Side-chain changes in a minibinder against the TropA carrier domain

The target is the carrier domain of 3-methylorcinaldehyde synthase TropA from Talaromyces stipitatus.

Target sequence: NPKLDVLPKLITILADLVGLEPEEITINSELADIGVDSLMAMEVVTEIERVFSCSVPLDDVADVTTMSQLVRVVESIV

Starting minibinder sequence: MNSKEIITTFLGIASTIEELLSIPELSEETLEIIKKNLFALVPLYREFAKQNPGDEMKEIKEFMYNTIESIYKRLFKRFREYKARAAQ

Here is the predicted structure of the unmutated complex.
């Protein structure tokens, strides 16, 4: 089930970009707290589009502040 | 790419984005084109900053960063306007 893989893949993407170990990122993590600023947010979306072969509408991620919200957006696309 | 080539490419892409953003009502296709061009500016900025880590190029680095941020905010507004029109 491709939706079952969303959280692990997102943790991997974010950990690599922000320089954390995957164990430091959870479903409840605040994206700003783990180091995602506006430039990093654009890189995250780029990697999501590459990894999941999708197009992420910017309006759908505009109000995303937590990992759980990001997971829900990506699950709605895949 | 050397620093001069990075700046030239950055400015060319930014100019294209500005031209597209001047269109009064943007289609979804054009919004996606702007998004892809904006996202291409980010690695150009990061590579320029990597090649120029000191204060010598501080004003250019700030210009590039502020350009990216400005375009991002404007693109986001245009996506919201498009979504509002599509919902009517």
């Amino acid at each position: 089930n491709p939706k079952l893989d969303v959280l692990p893949k997102l943790i991997t993407i974010l950990a690599d970009l922000v320089g954390l170990e995957p164990e430091e990122i959870t479903i409840n993590s605040e994206l700003a707290d783990i180091g995602v600023d506006s430039l990093m947010a654009m890189e995250v979306v780029t990697e999501i589009e590459r990894v999941f072969s999708c197009s992420v509408p910017l309006d759908d991620v505009a109000d995303v502040t937590t990992m759980s919200q990001l997971v829900r957006v990506v699950e709605s696309i895949v | 790419m050397n620093s001069k080539e990075i700046i030239t490419t950055f400015l060319g892409i930014a100019s294209t984005i500005e031209e597209l953003l001047s269109i009064p009502e943007l289609s979804e296709e054009t919004l996606e084109i702007i998004k892809k061009n904006l996202f291409a500016l980010v690695p150009l900025y990061r590579e320029f900053a990597k090649q120029n880590p000191g204060d010598e190029m501080k004003e250019i680095k700030e210009f590039m960063y502020n350009t990216i941020e400005s375009i991002y905010k404007r693109l986001f507004k245009r996506f919201r306007e498009y979504k509002a029109r599509a919902a009517q």

All structures and binding effects described here are computed predictions, and none has been measured.

Each mutant is built on and compared with the best design so far, called the template, which at first is the starting binder. The first mutant combines E69Y and L75F in binder helix 3, where Glu69 hydrogen-bonds to target Ser38 and Leu75 rests against target Leu58. The modelled interaction gets much weaker. No reliable bound arrangement emerges, so the new contacts are unknown. Loss of the hydrogen bond or crowding by either ring could be responsible. Neither mutation is kept.

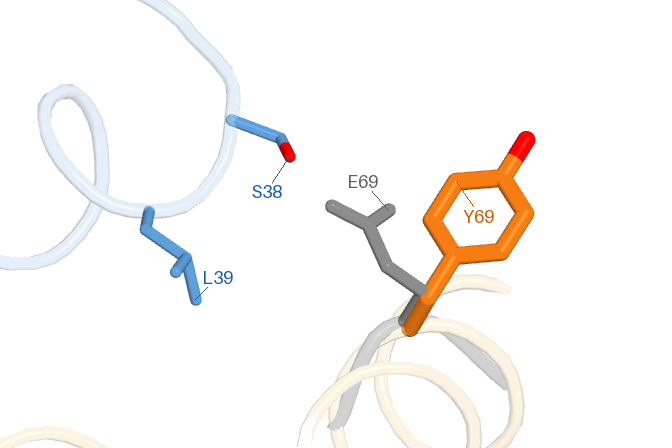
E69Y is laid onto the template's pose near target Ser38 and Leu39, with the old side chain in gray, the new one in orange and target residues in blue. Only one of the repeated predictions is pictured each time, with dashes for its possible hydrogen bonds; the discussion ignores those that don't recur across predictions.

K35M changes a helix 2 lysine that forms a salt bridge with target Glu49 and a hydrogen bond to the backbone of target Val56. The mutation is predicted to weaken binding, and the binder's placement becomes uncertain. Methionine has a similar length but no charged amino group, so it probably forfeits both polar links. Lys35 stays.

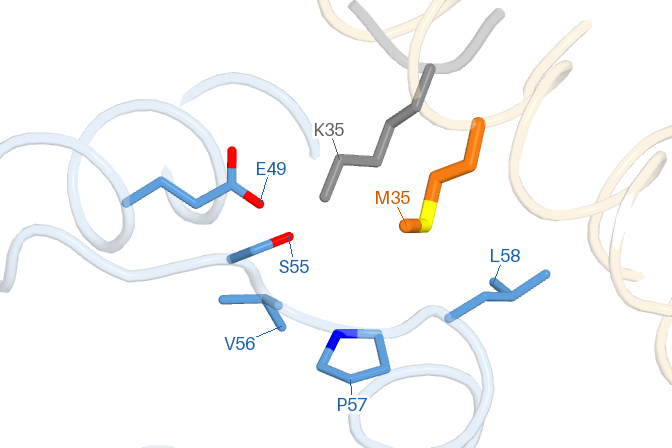
K35M is shown with target Glu49, Ser55, Val56, Pro57 and Leu58.

Farther along helix 2, R46K exchanges one positive residue for another at a salt bridge with target Glu43. The modelled interface deteriorates, leaving no trustworthy picture of the lysine's contacts. Charge alone seems insufficient here: the longer reach and broad guanidinium group of arginine may be needed to meet the carboxylate. The template is unchanged.

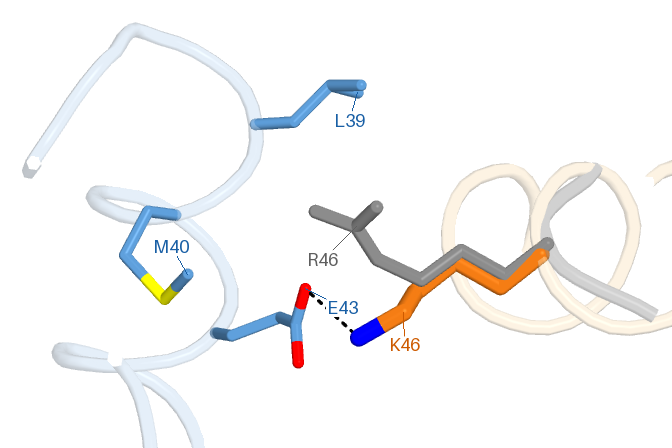
R46K appears beside target Leu39, Met40 and Glu43.

The neighbouring mutation Y45R replaces a tyrosine that lies against target Leu39. Predicted binding weakens, and the mutant is set aside. Its position on the target is poorly defined, but a flexible, charged side chain is plausibly a worse partner for leucine than a flat aromatic ring.

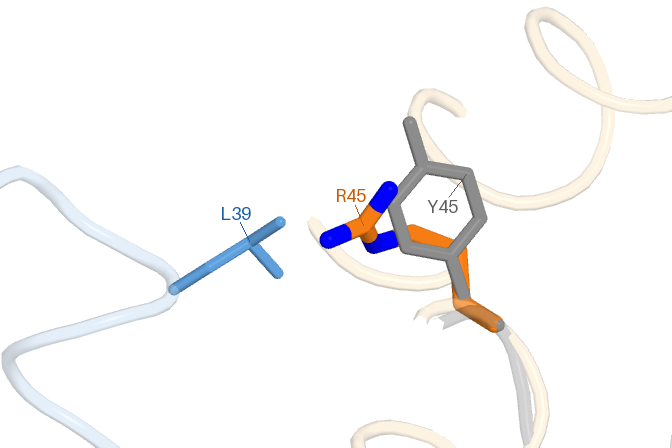
Y45R is superimposed on the template's pose next to target Leu39.

In helix 3, I68Y puts a tyrosine where isoleucine touches target Leu39 and Met42. The modelled interaction gets weaker. With no dependable structure of the complex, the cause can only be guessed, although the ring may be too large for the space beside these two target side chains. Ile68 is retained.

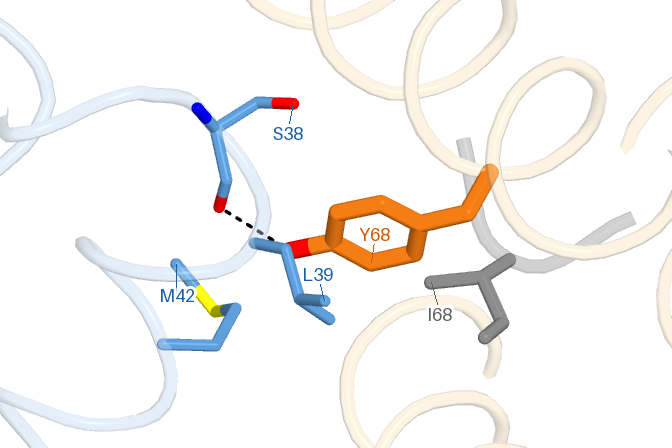
I68Y is shown near target Ser38, Leu39 and Met42.

F79E introduces a negative charge into helix 3, replacing a phenylalanine that contacts target Leu58. The modelled interface improves greatly. Glu79 lies against target Pro57 and Leu58 and hydrogen-bonds to the backbone of Leu58 and Asp59. These two residues begin a target helix, where backbone NH groups typically lack partners within the helix, so the carboxylate probably acts as a cap in a way that phenylalanine cannot. Elsewhere, binder Lys35 gains a hydrogen bond to target Ser55 and binder Phe76 reaches target Leu58, although binder Glu32 comes close to the like charge of target Glu49. This mutant becomes the template.

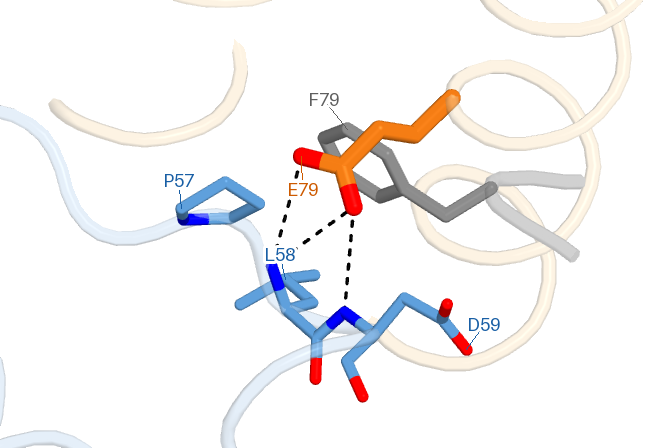
F79E is shown with target Pro57, Leu58 and Asp59.

Y45M offers target Leu39 a methionine in place of the helix 2 tyrosine that touches it. This is predicted to weaken binding severely. Met45 still meets the same leucine, so the pattern of contacts does not explain the loss. Taken with Y45R, the result suggests that a broad, rigid ring serves this position better than a flexible chain, whether charged or nonpolar. Tyr45 stays.

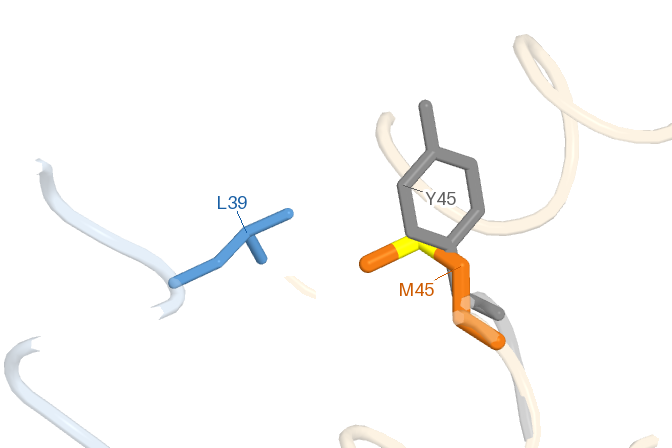
Y45M appears next to target Leu39.

L75I moves the branch point of a helix 3 side chain that rests on target Leu58. The modelled interaction weakens. Ile75 maintains the contact, but binder Phe76 loses its own with that leucine. Branching next to the backbone may alter the local packing, and it is generally less favorable in a helix. The template keeps Leu75.

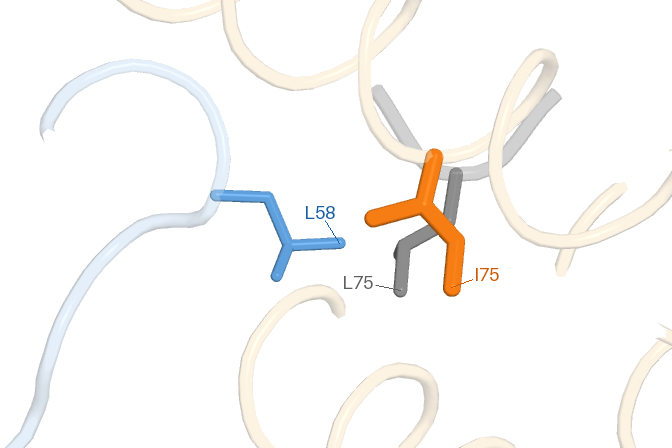
L75I is shown beside target Leu58.

The next mutant pairs Y72A with K83Q, both in helix 3. In the template, Tyr72 spans target Met42 and Leu58, while Lys83 forms a salt bridge with target Asp59. The modelled interface deteriorates. Ala72 only grazes the two nonpolar residues, Gln83 hardly reaches target Asp59 and Asp60, and binder Phe76 parts from target Leu58. Reduced packing and the missing charge may both contribute, and the pair is discarded.

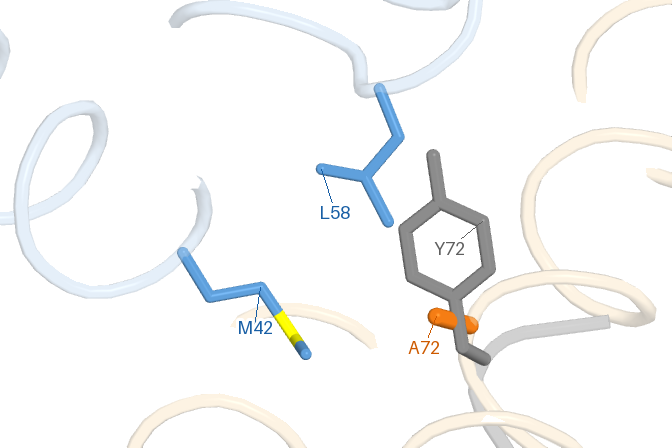
Y72A is shown with target Met42 and Leu58.

V42T and E69G alter both contacting helices. Binder Val42, in helix 2, sits among target Leu39, Met42 and Glu43, and binder Glu69 supplies the hydrogen bond to target Ser38. Predicted binding falls sharply, and the mutant cannot be placed with confidence. Threonine brings a hydroxyl into a largely nonpolar contact, while glycine removes the carboxylate and tends to destabilize helices. Any of these effects might matter, and neither mutation is carried forward.

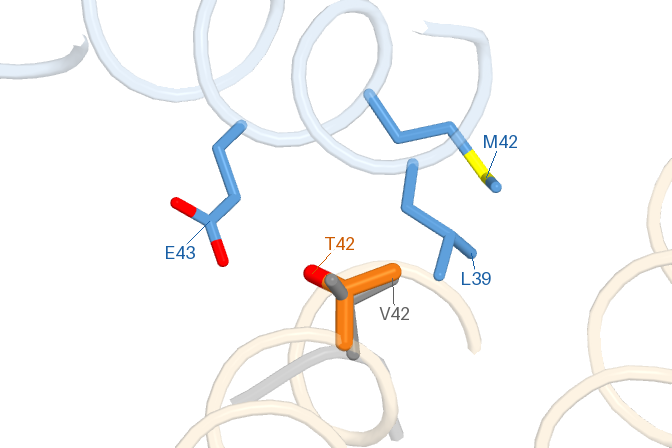
V42T appears among target Leu39, Met42 and Glu43.

K36Q removes the charge from a helix 2 lysine that makes a salt bridge with target Glu49. The modelled interaction gets stronger. Gln36 hydrogen-bonds to the same glutamate, while binder Phe76 loses contact with target Leu58. These changes do not readily explain the gain. One possibility is that binder Lys35 already balances the glutamate's charge, so a neutral donor serves better than an adjacent second lysine. K36Q joins F79E in the template.

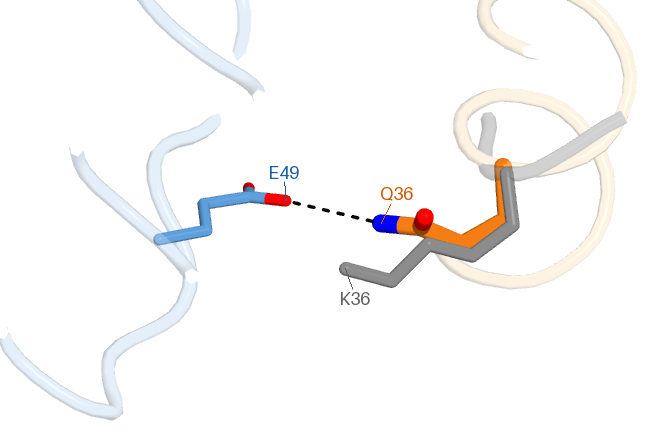
K36Q is shown next to target Glu49.

F39L is now combined with E79Q. Phe39 in helix 2 covers target Met42, Val45, Thr46 and Leu58, while binder Glu79 bonds to the backbone of target Leu58 and Asp59. Together the mutations are predicted to weaken binding. Leu39 of the binder reaches only target Met42, and Gln79 touches target Asp59 and keeps the backbone bond to that residue alone. Target Leu58 loses binder Leu75 but gains binder Lys35, and binder Lys83 adds packing against target Asp59 and a salt bridge with Asp60. These additions apparently cannot offset a smaller nonpolar contact, a poorer helix cap, or both. The template stands.

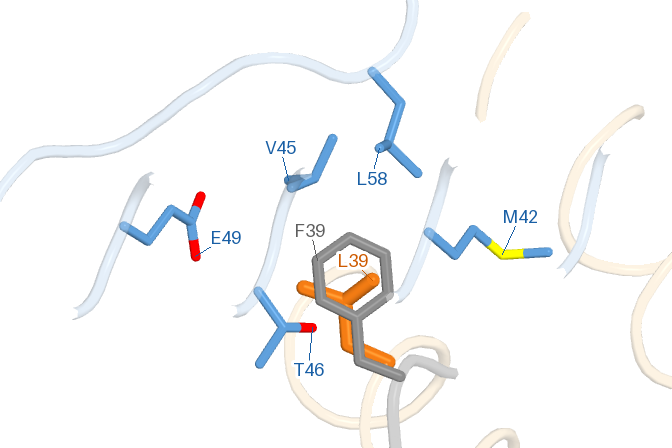
F39L is shown with target Met42, Val45, Thr46, Glu49 and Leu58.

I7F enlarges a helix 1 residue that has no persistent contact with the target. The modelled interaction is essentially unchanged. Phe7 likewise finds no regular partner on the target, which probably accounts for the indifference, and Ile7 remains.

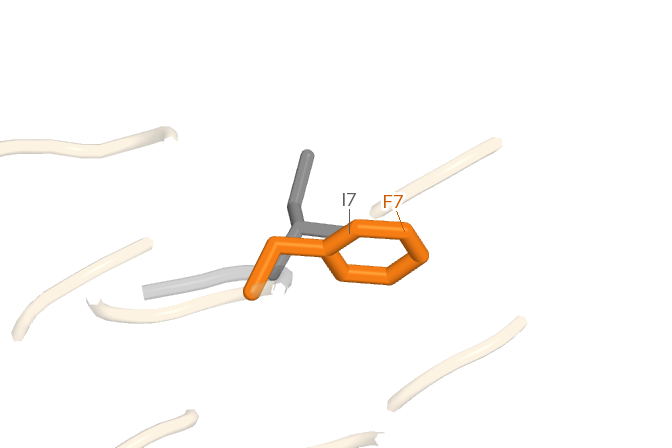
I7F is shown with no target residue near enough to be drawn.

Another mutant couples F39L with Y65R, replacing both the helix 2 phenylalanine that extends from target Met42 to Leu58 and a helix 3 tyrosine that touches target Leu39. The modelled interface deteriorates. The new leucine again contacts only target Met42, whereas Arg65 stays against target Leu39 and adds a salt bridge with target Asp37. Binder Lys35, Ile68 and Glu79 also gain packing against target Leu58, Leu39 and Asp59, respectively. Loss of the Phe39 ring is a plausible cause in both mutants that carry F39L, although neither isolates it. Both aromatic residues are retained.

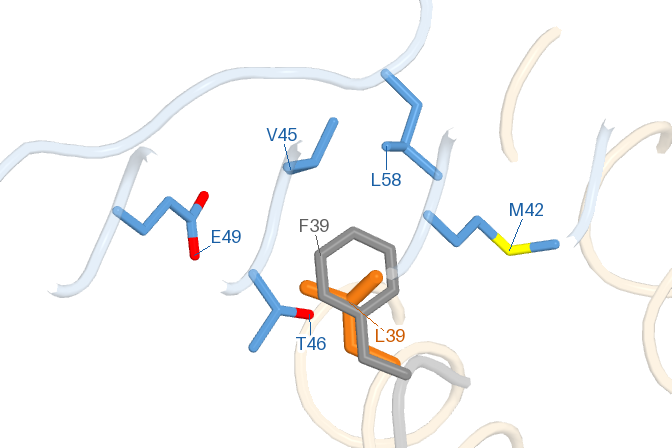
F39L in this mutant is drawn near target Met42, Val45, Thr46, Glu49 and Leu58.

F76Y adds a hydroxyl to the helix 3 ring that lies on target Asp59 and Ala62. The modelled interaction becomes far weaker. Tyr76 has the same partners, and binder Lys83 even gains a salt bridge with target Asp60, so the contacts leave the result unexplained. The hydroxyl may be costly to accommodate without a hydrogen-bonding partner. The mutation is dropped.

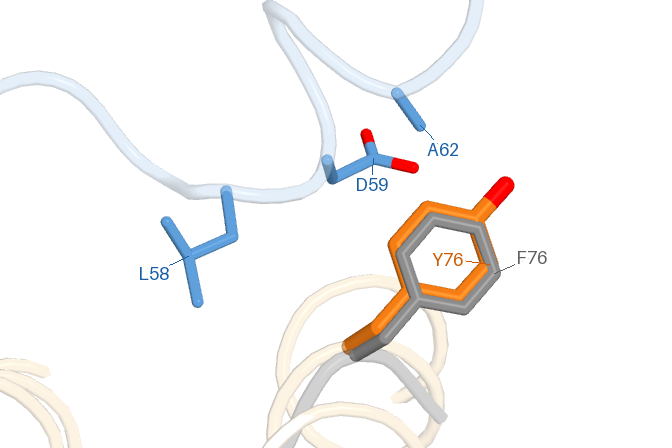
F76Y appears beside target Leu58, Asp59 and Ala62.

Y72L and F76V replace two rings on successive turns of helix 3. Tyr72 contacts target Met42 and Leu58, and Phe76 contacts target Asp59 and Ala62. The pair is predicted to strengthen binding. Leu72 preserves both nonpolar contacts, which alanine had scarcely reached, and Val76 settles against target Leu58 and Asp59. Binder Lys35 also meets target Leu58, and binder Lys83 gains a salt bridge with target Asp60. The smaller aliphatic side chains may let the helix seat more closely, though their separate contributions are unknown. Both enter the template.

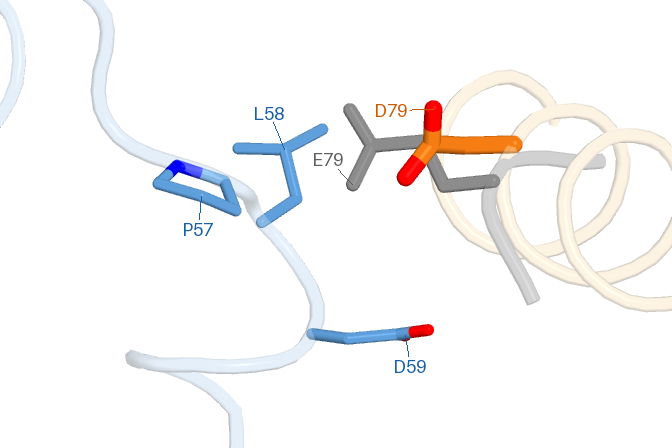
F76V and Y72L are shown.



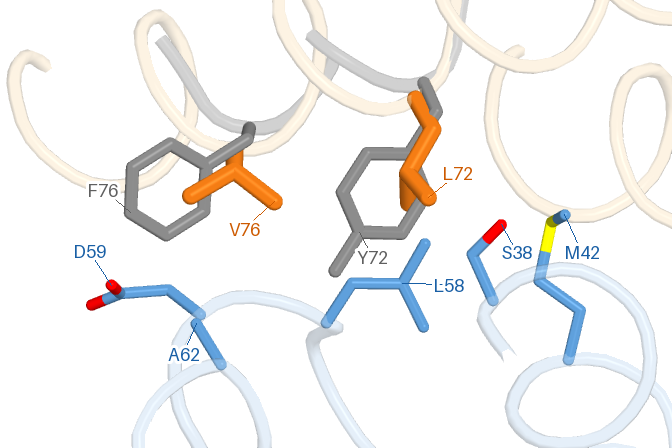
F76V and Y72L are shown with target Ser38, Met42, Leu58, Asp59 and Ala62.

Just before that pair in the series, on the template carrying only K36Q and F79E, comes the mutant combining L38T and E79D. Binder Leu38 in helix 2 touches target Met42, and binder Glu79 bonds to the backbone of target Leu58 and Asp59. The modelled interface deteriorates greatly, and no reliable complex emerges. Threonine may cover the methionine poorly, and aspartate may be too short to cap the helix. Neither mutation is kept.

The best design overall therefore carries K36Q, Y72L, F76V and F79E. Its interface is confidently modelled, and it is predicted to bind far more strongly than the starting binder.

Final sequence: MNSKEIITTFLGIASTIEELLSIPELSEETLEIIKQNLFALVPLYREFAKQNPGDEMKEIKEFMYNTIESILKRLVKREREYKARAAQ

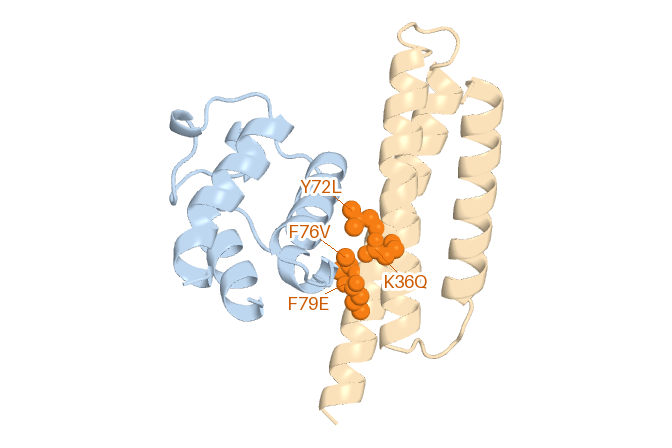
The final complex has the target in pale blue and the binder in pale orange, with side chains that differ from the start as orange spheres.

The predictions favor a binder whose helices 2 and 3 cover target Leu39, Met42 and Leu58 with closely fitted nonpolar side chains. On the binder, this means an aromatic ring at 45 and probably at 39 and 65, with aliphatic residues at 38, 42, 68 and 75, and leucine at 72 paired with valine at 76. Among the polar positions, glutamate at 79, facing the backbone of target Leu58 and Asp59, gives the largest predicted gain. Binder Lys35 and Gln36 suit target Glu49, binder Arg46 suits target Glu43, and binder Glu69 bonds to target Ser38. Binder Arg80 and Lys83 meet the acidic patch of target Asp59, Asp60 and Asp63.

The predictions disfavor removing the charge at binder position 35, shortening the arginine at 46, putting a flexible chain at 45, using isoleucine at 75, or placing tyrosine at 68 or 76. On the less direct evidence of double mutants, they also discourage threonine at 38 or 42, leucine at 39, alanine at 72, and replacing the glutamate at 69 or 79.